# A helical minibinder against a Microbacteriaceae acyl-CoA thioesterase

The starting design is a 70-residue helical minibinder set against an acyl-CoA thioesterase from Microbacteriaceae. All structures and changes in binding described here are a computational model's assessment of predicted interfaces, not measurements.

Target sequence: MYVTQIEPRISETDVVGHINNTVPPVWFEAGRNELFRVFMSDGTLDDWPMIVKAYSVVFERELRYGSVASVECGVERIGTTSVTLDERILQDGEICVTGKTTYVHVGPDGRPAPVPAEIRAELERHLPAEEKR

Starting binder: SAEQREFFRRLFDLYERMMNGNPEEALRYFRQIVALILEFARRNPHIPDEDVGLLIAKHKSYYEQALARQ

The binder's first helix lays F8, F12 and Y15 across the target's T13–G17 loop, with Q4 and F8 against target Y65. Binder F40, I47 and L55 gather around target I10. From the third helix, D51 forms a salt bridge with target R9, L54 meets S11, Y62 meets V15, and K58 hydrogen-bonds to the backbone of S11 and T13. Each step alters the best binder so far, called the incumbent.

Step 1. F8→Y and L55→F are made together. F8 rests on target I10, T13, V16, G17 and Y65, and L55 on I10. The result is expected to be a stronger binder and becomes the incumbent. Y8 gives up I10 but hydrogen-bonds to T13, while F55 covers I10 and S11. Binder F7, L11 and K58 also reach target I10, V15 and N20, respectively, as I47 loosens from I10. The added hydroxyl and the new ring may both help.

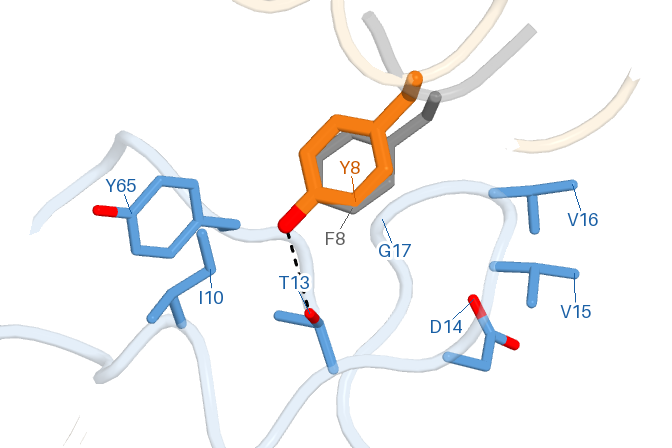
F8→Y beside target T13, V16, G17 and Y65, with the old side chain gray, the new one orange and target residues blue. Each close-up shows one of several predicted models, with close polar atoms joined by dashes; a bond that most other predictions lack is treated as absent in the text.

Step 2. D51→Y replaces the salt-bridge partner of target R9. It is predicted to destabilize the complex and is dropped. Tyrosine still touches and hydrogen-bonds to R9, but a neutral hydroxyl is probably a poor replacement for a carboxylate beside arginine.

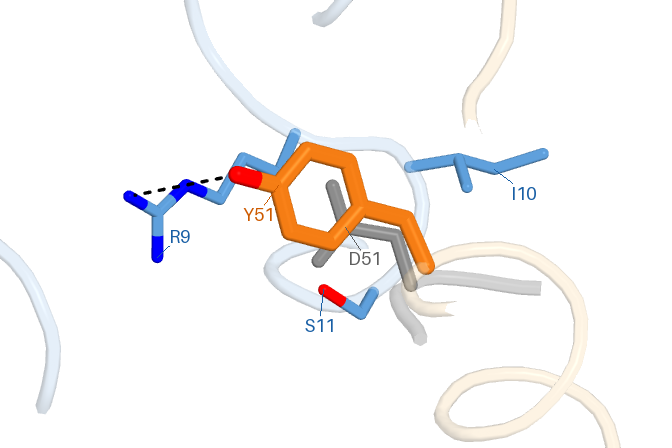
D51→Y near target R9, I10 and S11.

Step 3. Y8→K exchanges the ring that hydrogen-bonds to target T13 and lies on V16, G17 and Y65. By the model, this variant is far less likely to bind. No reliable placement emerges, perhaps because a flexible, charged chain cannot cover this largely nonpolar patch.

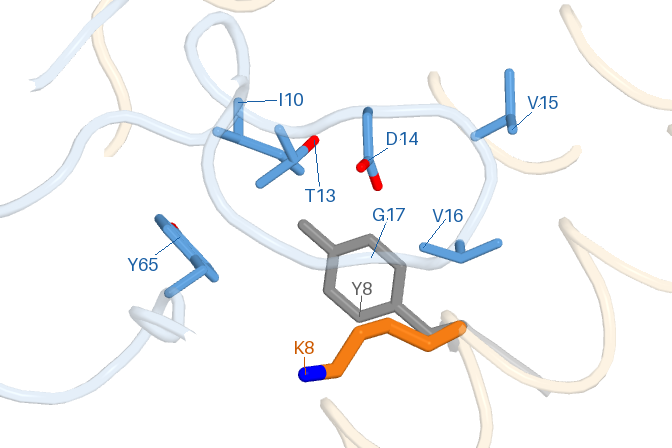
Y8→K with the target's T13–G17 loop and Y65.

Step 4. Y15→F and F55→Y move a hydroxyl between rings: Y15 touches target V15, and F55 touches I10 and S11. Predicted binding is essentially unchanged, so the incumbent stays. Both rings keep their partners, and Y55 adds hydrogen bonds to target T13 and the D14 backbone. These may only repay the cost of shedding water, or the substitutions may offset each other.

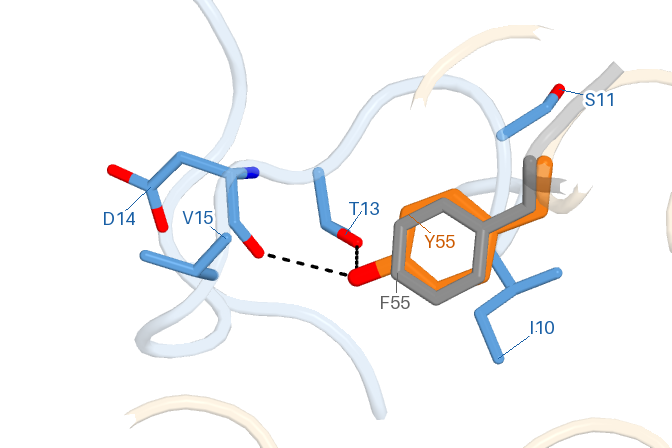
F55→Y beside target I10, S11, T13 and D14.

Step 5. Q4→E accompanies Y8→F. Q4 touches target Y65 and hydrogen-bonds to its backbone, while Y8 bonds to T13. The pair makes a poorer predicted binder and is not kept. Both hydrogen bonds vanish, though E4 still meets Y65 and F8 covers V16, G17 and Y65. The missing hydroxyl or the new charge could be responsible.

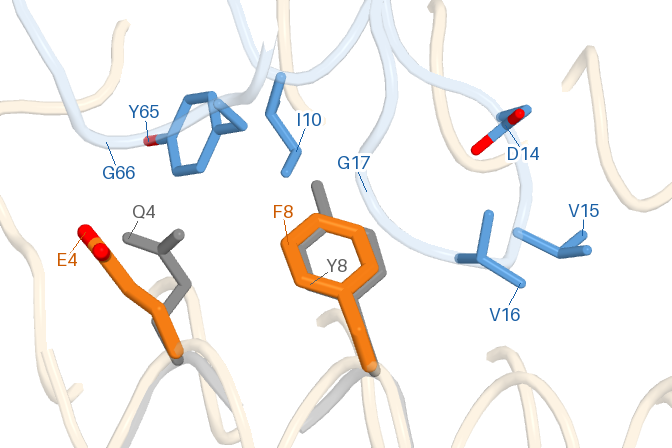
Y8→F and Q4→E near target V16, G17, Y65 and G66.

Step 6. Y8→I and L11→V shorten the side chains lying on the target loop and on V15 within it. A much weaker binder is expected. I8 retains only G17 and Y65, and V11 has no lasting contact. The binder's N-terminus engages target G66 while F40 leaves I10, suggesting that the binder shifts when the loop is poorly covered.

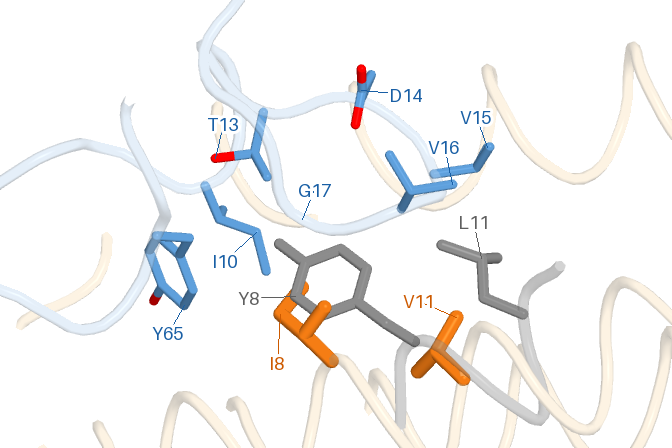
Y8→I and L11→V against the target's T13–G17 loop and Y65.

Step 7. Y8→R is paired with F40→L, changing the rings on the target loop and on target I10. Together they are predicted to destabilize the complex severely. R8 hydrogen-bonds to T13 and the D14 backbone but misses Y65, and L40 only grazes I10. Polar bonds apparently cannot replace the lost packing, though the cost cannot be divided between the substitutions.

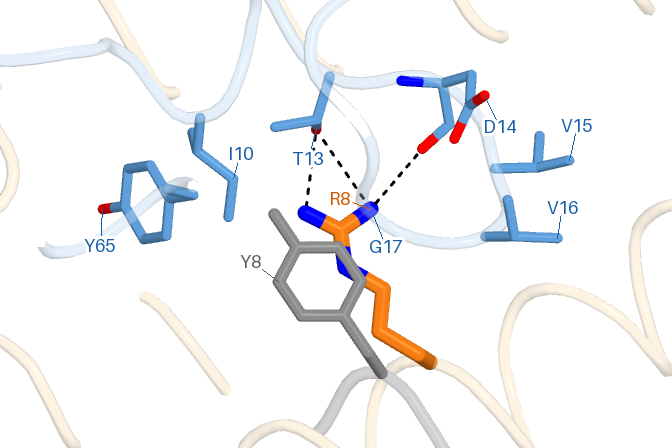
Y8→R among target T13, D14, V16, G17 and Y65.

Step 8. F7→Y and L11→H alter residues resting on target I10 and V15, respectively. The model makes binding much less likely. Y7 has no persistent partner, H11 stays on V15, and binder L54 loses target S11. Added polarity beside aliphatic side chains is a plausible cause at either position.

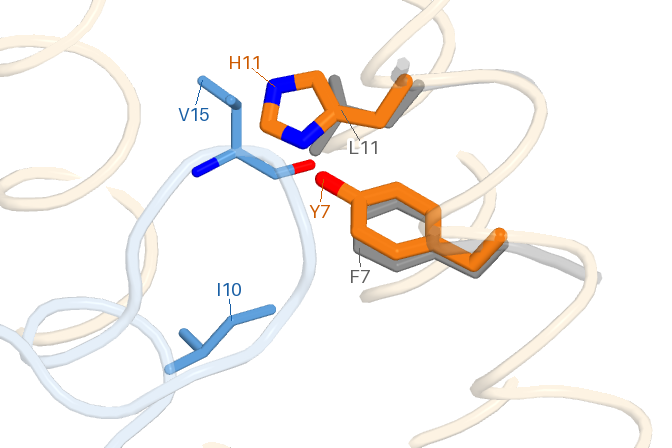
F7→Y and L11→H near target I10 and V15.

Step 9. Y8→V puts a small, branched residue where the ring spans target T13, V16, G17 and Y65. This is a far poorer predicted binder. Valine reaches only G17, and binder L11 and K58 lose target V15 and N20. The ring seems to position its neighbors as well as make its own contacts.

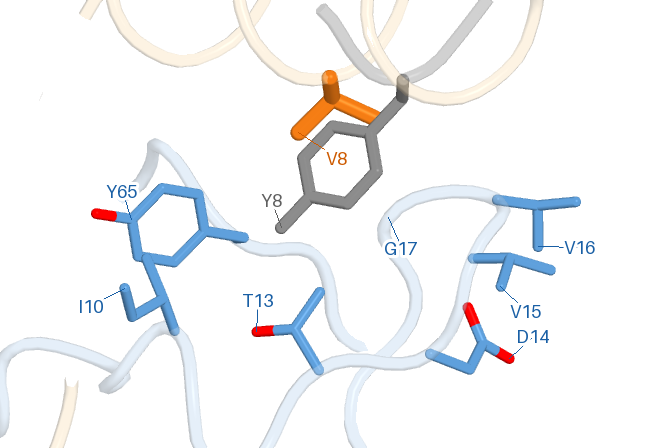
Y8→V with target T13, V16, G17 and Y65.

Step 10. Y8→I now comes alone, replacing the same loop-covering ring. The variant is expected to be a much weaker binder, and its position on the target is uncertain. This substitution could therefore account for step 6 by itself, and hydrophobicity alone appears insufficient here.

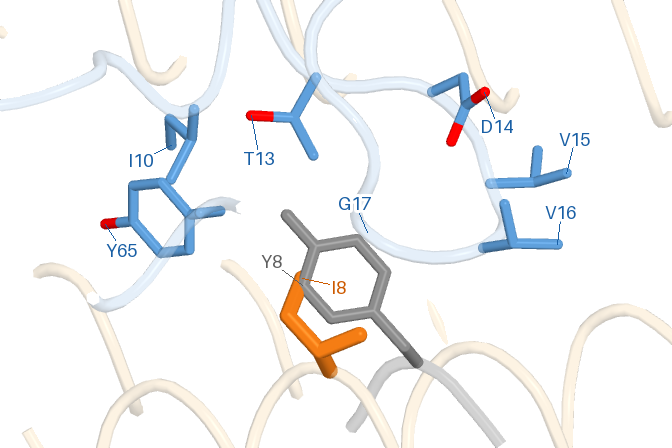
Y8→I beside the target's T13–G17 loop and Y65.

Step 11. Y8→E offers a carboxylate in place of the tyrosine bonded to target T13. Binding becomes far less likely, by the model. No dependable arrangement is found; the acid lacks a broad face and may be repelled by nearby target D14.

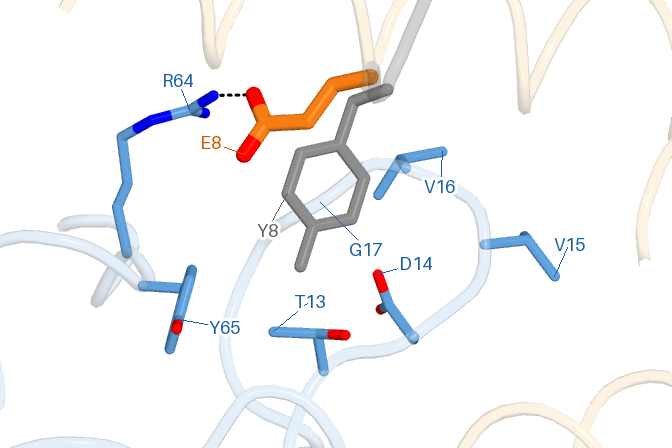
Y8→E near target T13, D14, R64 and Y65.

Step 12. F12→M and D51→L replace a ring on target V15 and V16 and the acid paired with target R9. The prediction is a greatly destabilized complex. Without a trustworthy pose, contacts cannot explain it. Losing the charge pair would agree with step 2, but methionine may contribute.

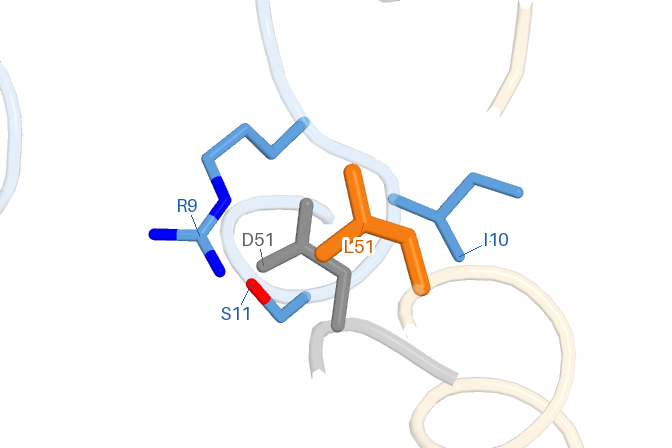
D51→L near target R9, I10 and S11.

Step 13. I47→V trims a binder loop residue that only brushes target I10 and Y65. The variant is about as likely to bind, by the model, and is not adopted. Valine makes the same glancing contacts, so the lost methyl group probably does little.

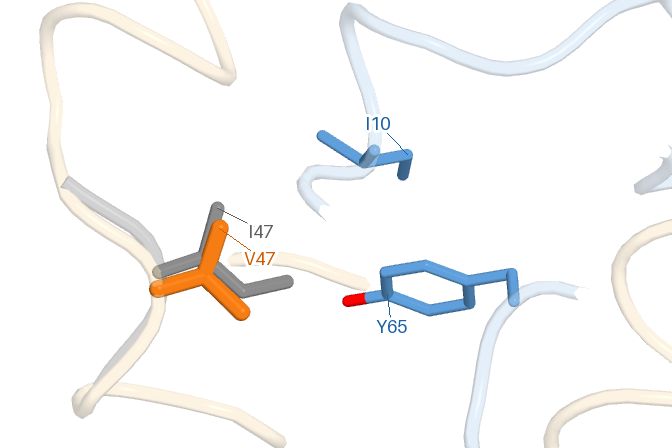
I47→V near target I10 and Y65.

Step 14. Q4→I replaces the glutamine that touches target Y65 and hydrogen-bonds to its backbone. This is predicted to stabilize the complex, and the variant becomes the incumbent. I4 rests on Y65 without the hydrogen bond. Nonpolar contact with the tyrosine seems worth more than that bond, whose loss is thus an unlikely explanation for step 5.

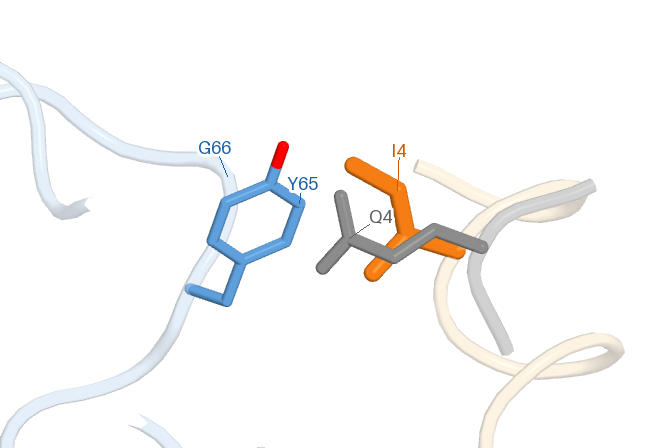
Q4→I beside target Y65 and G66.

Step 15. L11→K changes a leucine lying on target V15. The outcome is a poorer predicted binder, and leucine stays. K11 trades packing for a hydrogen bond to the V15 backbone, while the D51 salt bridge and K58's bond to target N20 disappear. The valine probably favors a nonpolar neighbor.

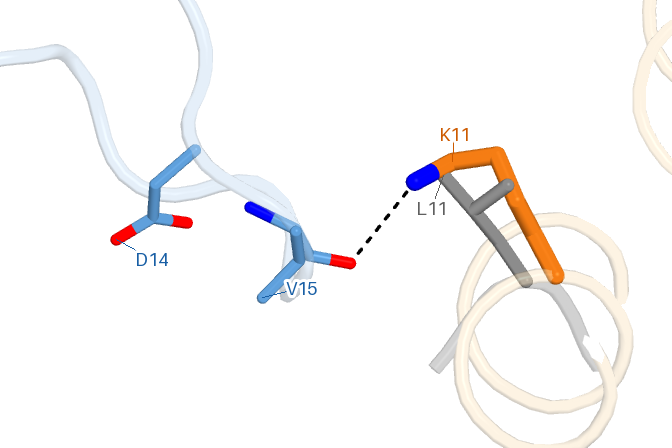
L11→K beside target D14 and V15.

Step 16. F12→L removes a ring touching target V15 and V16. The variant is expected to bind about equally well, and the incumbent stands. L12 keeps only V16, perhaps enough because binder Y8, L11, Y15 and Y62 already surround V15.

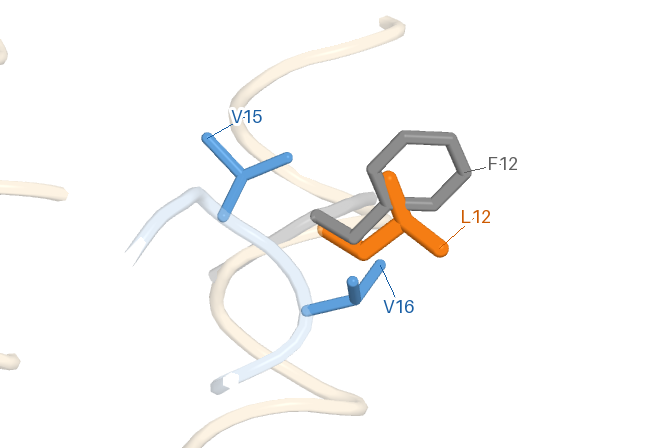
F12→L next to target V15 and V16.

Step 17. Y15→D comes with K58→M. Y15 lies on target V15, and K58 hydrogen-bonds to N20 and the S11 and T13 backbone. Expect a much weaker binder, according to the model. D15 and M58 scarcely reach the target, and binder Y8 loses its packing on T13. Methionine cannot donate lysine's hydrogen bonds and aspartate is ill suited to valine, so either could be costly.

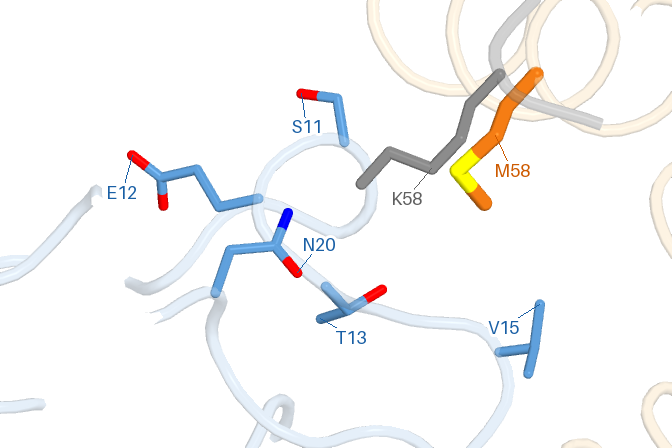
K58→M among target S11, T13, V15 and N20.

Step 18. Y8→H puts a smaller ring where tyrosine now covers target T13, V15, V16, G17 and Y65. It is predicted to destabilize the complex greatly. H8 holds only V16 and G17, and binder F7, L11 and F40 lose their partners. Histidine is probably too short and polar to span the site.

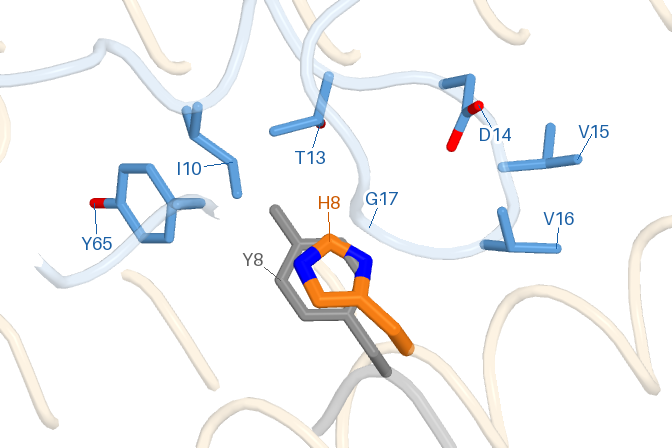
Y8→H against the target's T13–G17 loop and Y65.

Step 19. F55→W enlarges the ring on target I10 and S11. The model rates this a far poorer binder, and it is discarded. W55 keeps both partners, but binder F7 loses I10 and K58 loses N20. Since tyrosine is accommodated in step 4, the wider indole may be pushing its neighbors out of place.

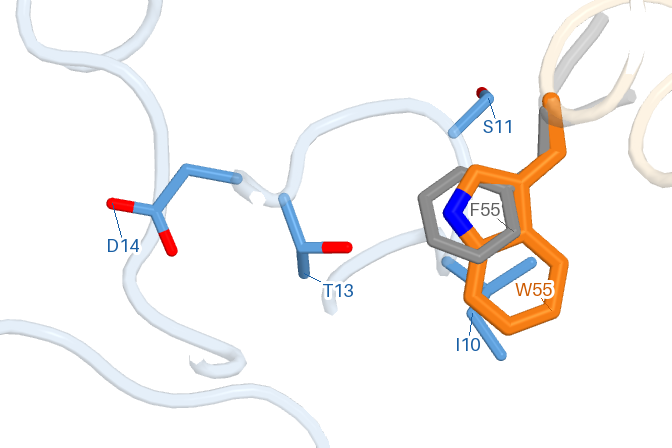
F55→W beside target I10, S11, T13 and D14.

The best design is the incumbent from step 14, carrying Q4→I, F8→Y and L55→F. It has a confidently modelled interface and is expected to be a much stronger binder than the start.

Final binder: SAEIREFYRRLFDLYERMMNGNPEEALRYFRQIVALILEFARRNPHIPDEDVGLFIAKHKSYYEQALARQ

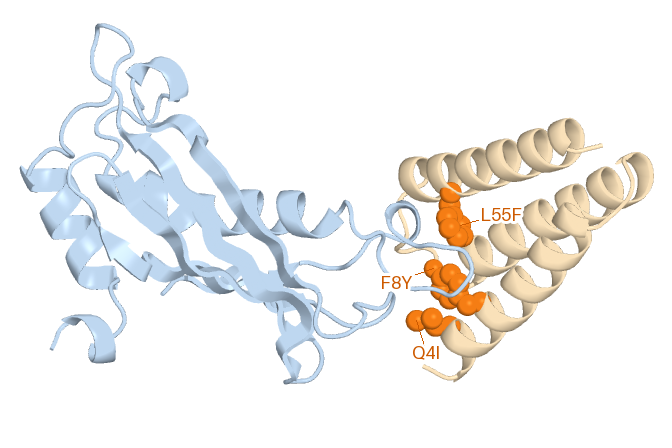
The final complex, with the target pale blue, the binder pale orange and side chains that differ from the start as orange spheres.

The predictions favor, above all, tyrosine at binder position 8, long enough to bond to target T13 and broad enough to cover V15–G17 and Y65. Charged, branched aliphatic and histidine replacements all fare badly. Around it they favor nonpolar packing: isoleucine at 4 on target Y65, leucine at 11 on V15, and a six-membered ring at 55 on I10 and S11, where tryptophan is best avoided. Aspartate at 51 suits target R9.

F7 and F40 on target I10, Y15 on V15, and K58 with its hydrogen bonds also look worth keeping, though each is changed only alongside another residue. Leucine at 12 and valine at 47 are tolerated. The predictions discourage giving up nonpolar coverage of target I10, V15 or Y65 merely to gain a hydrogen bond.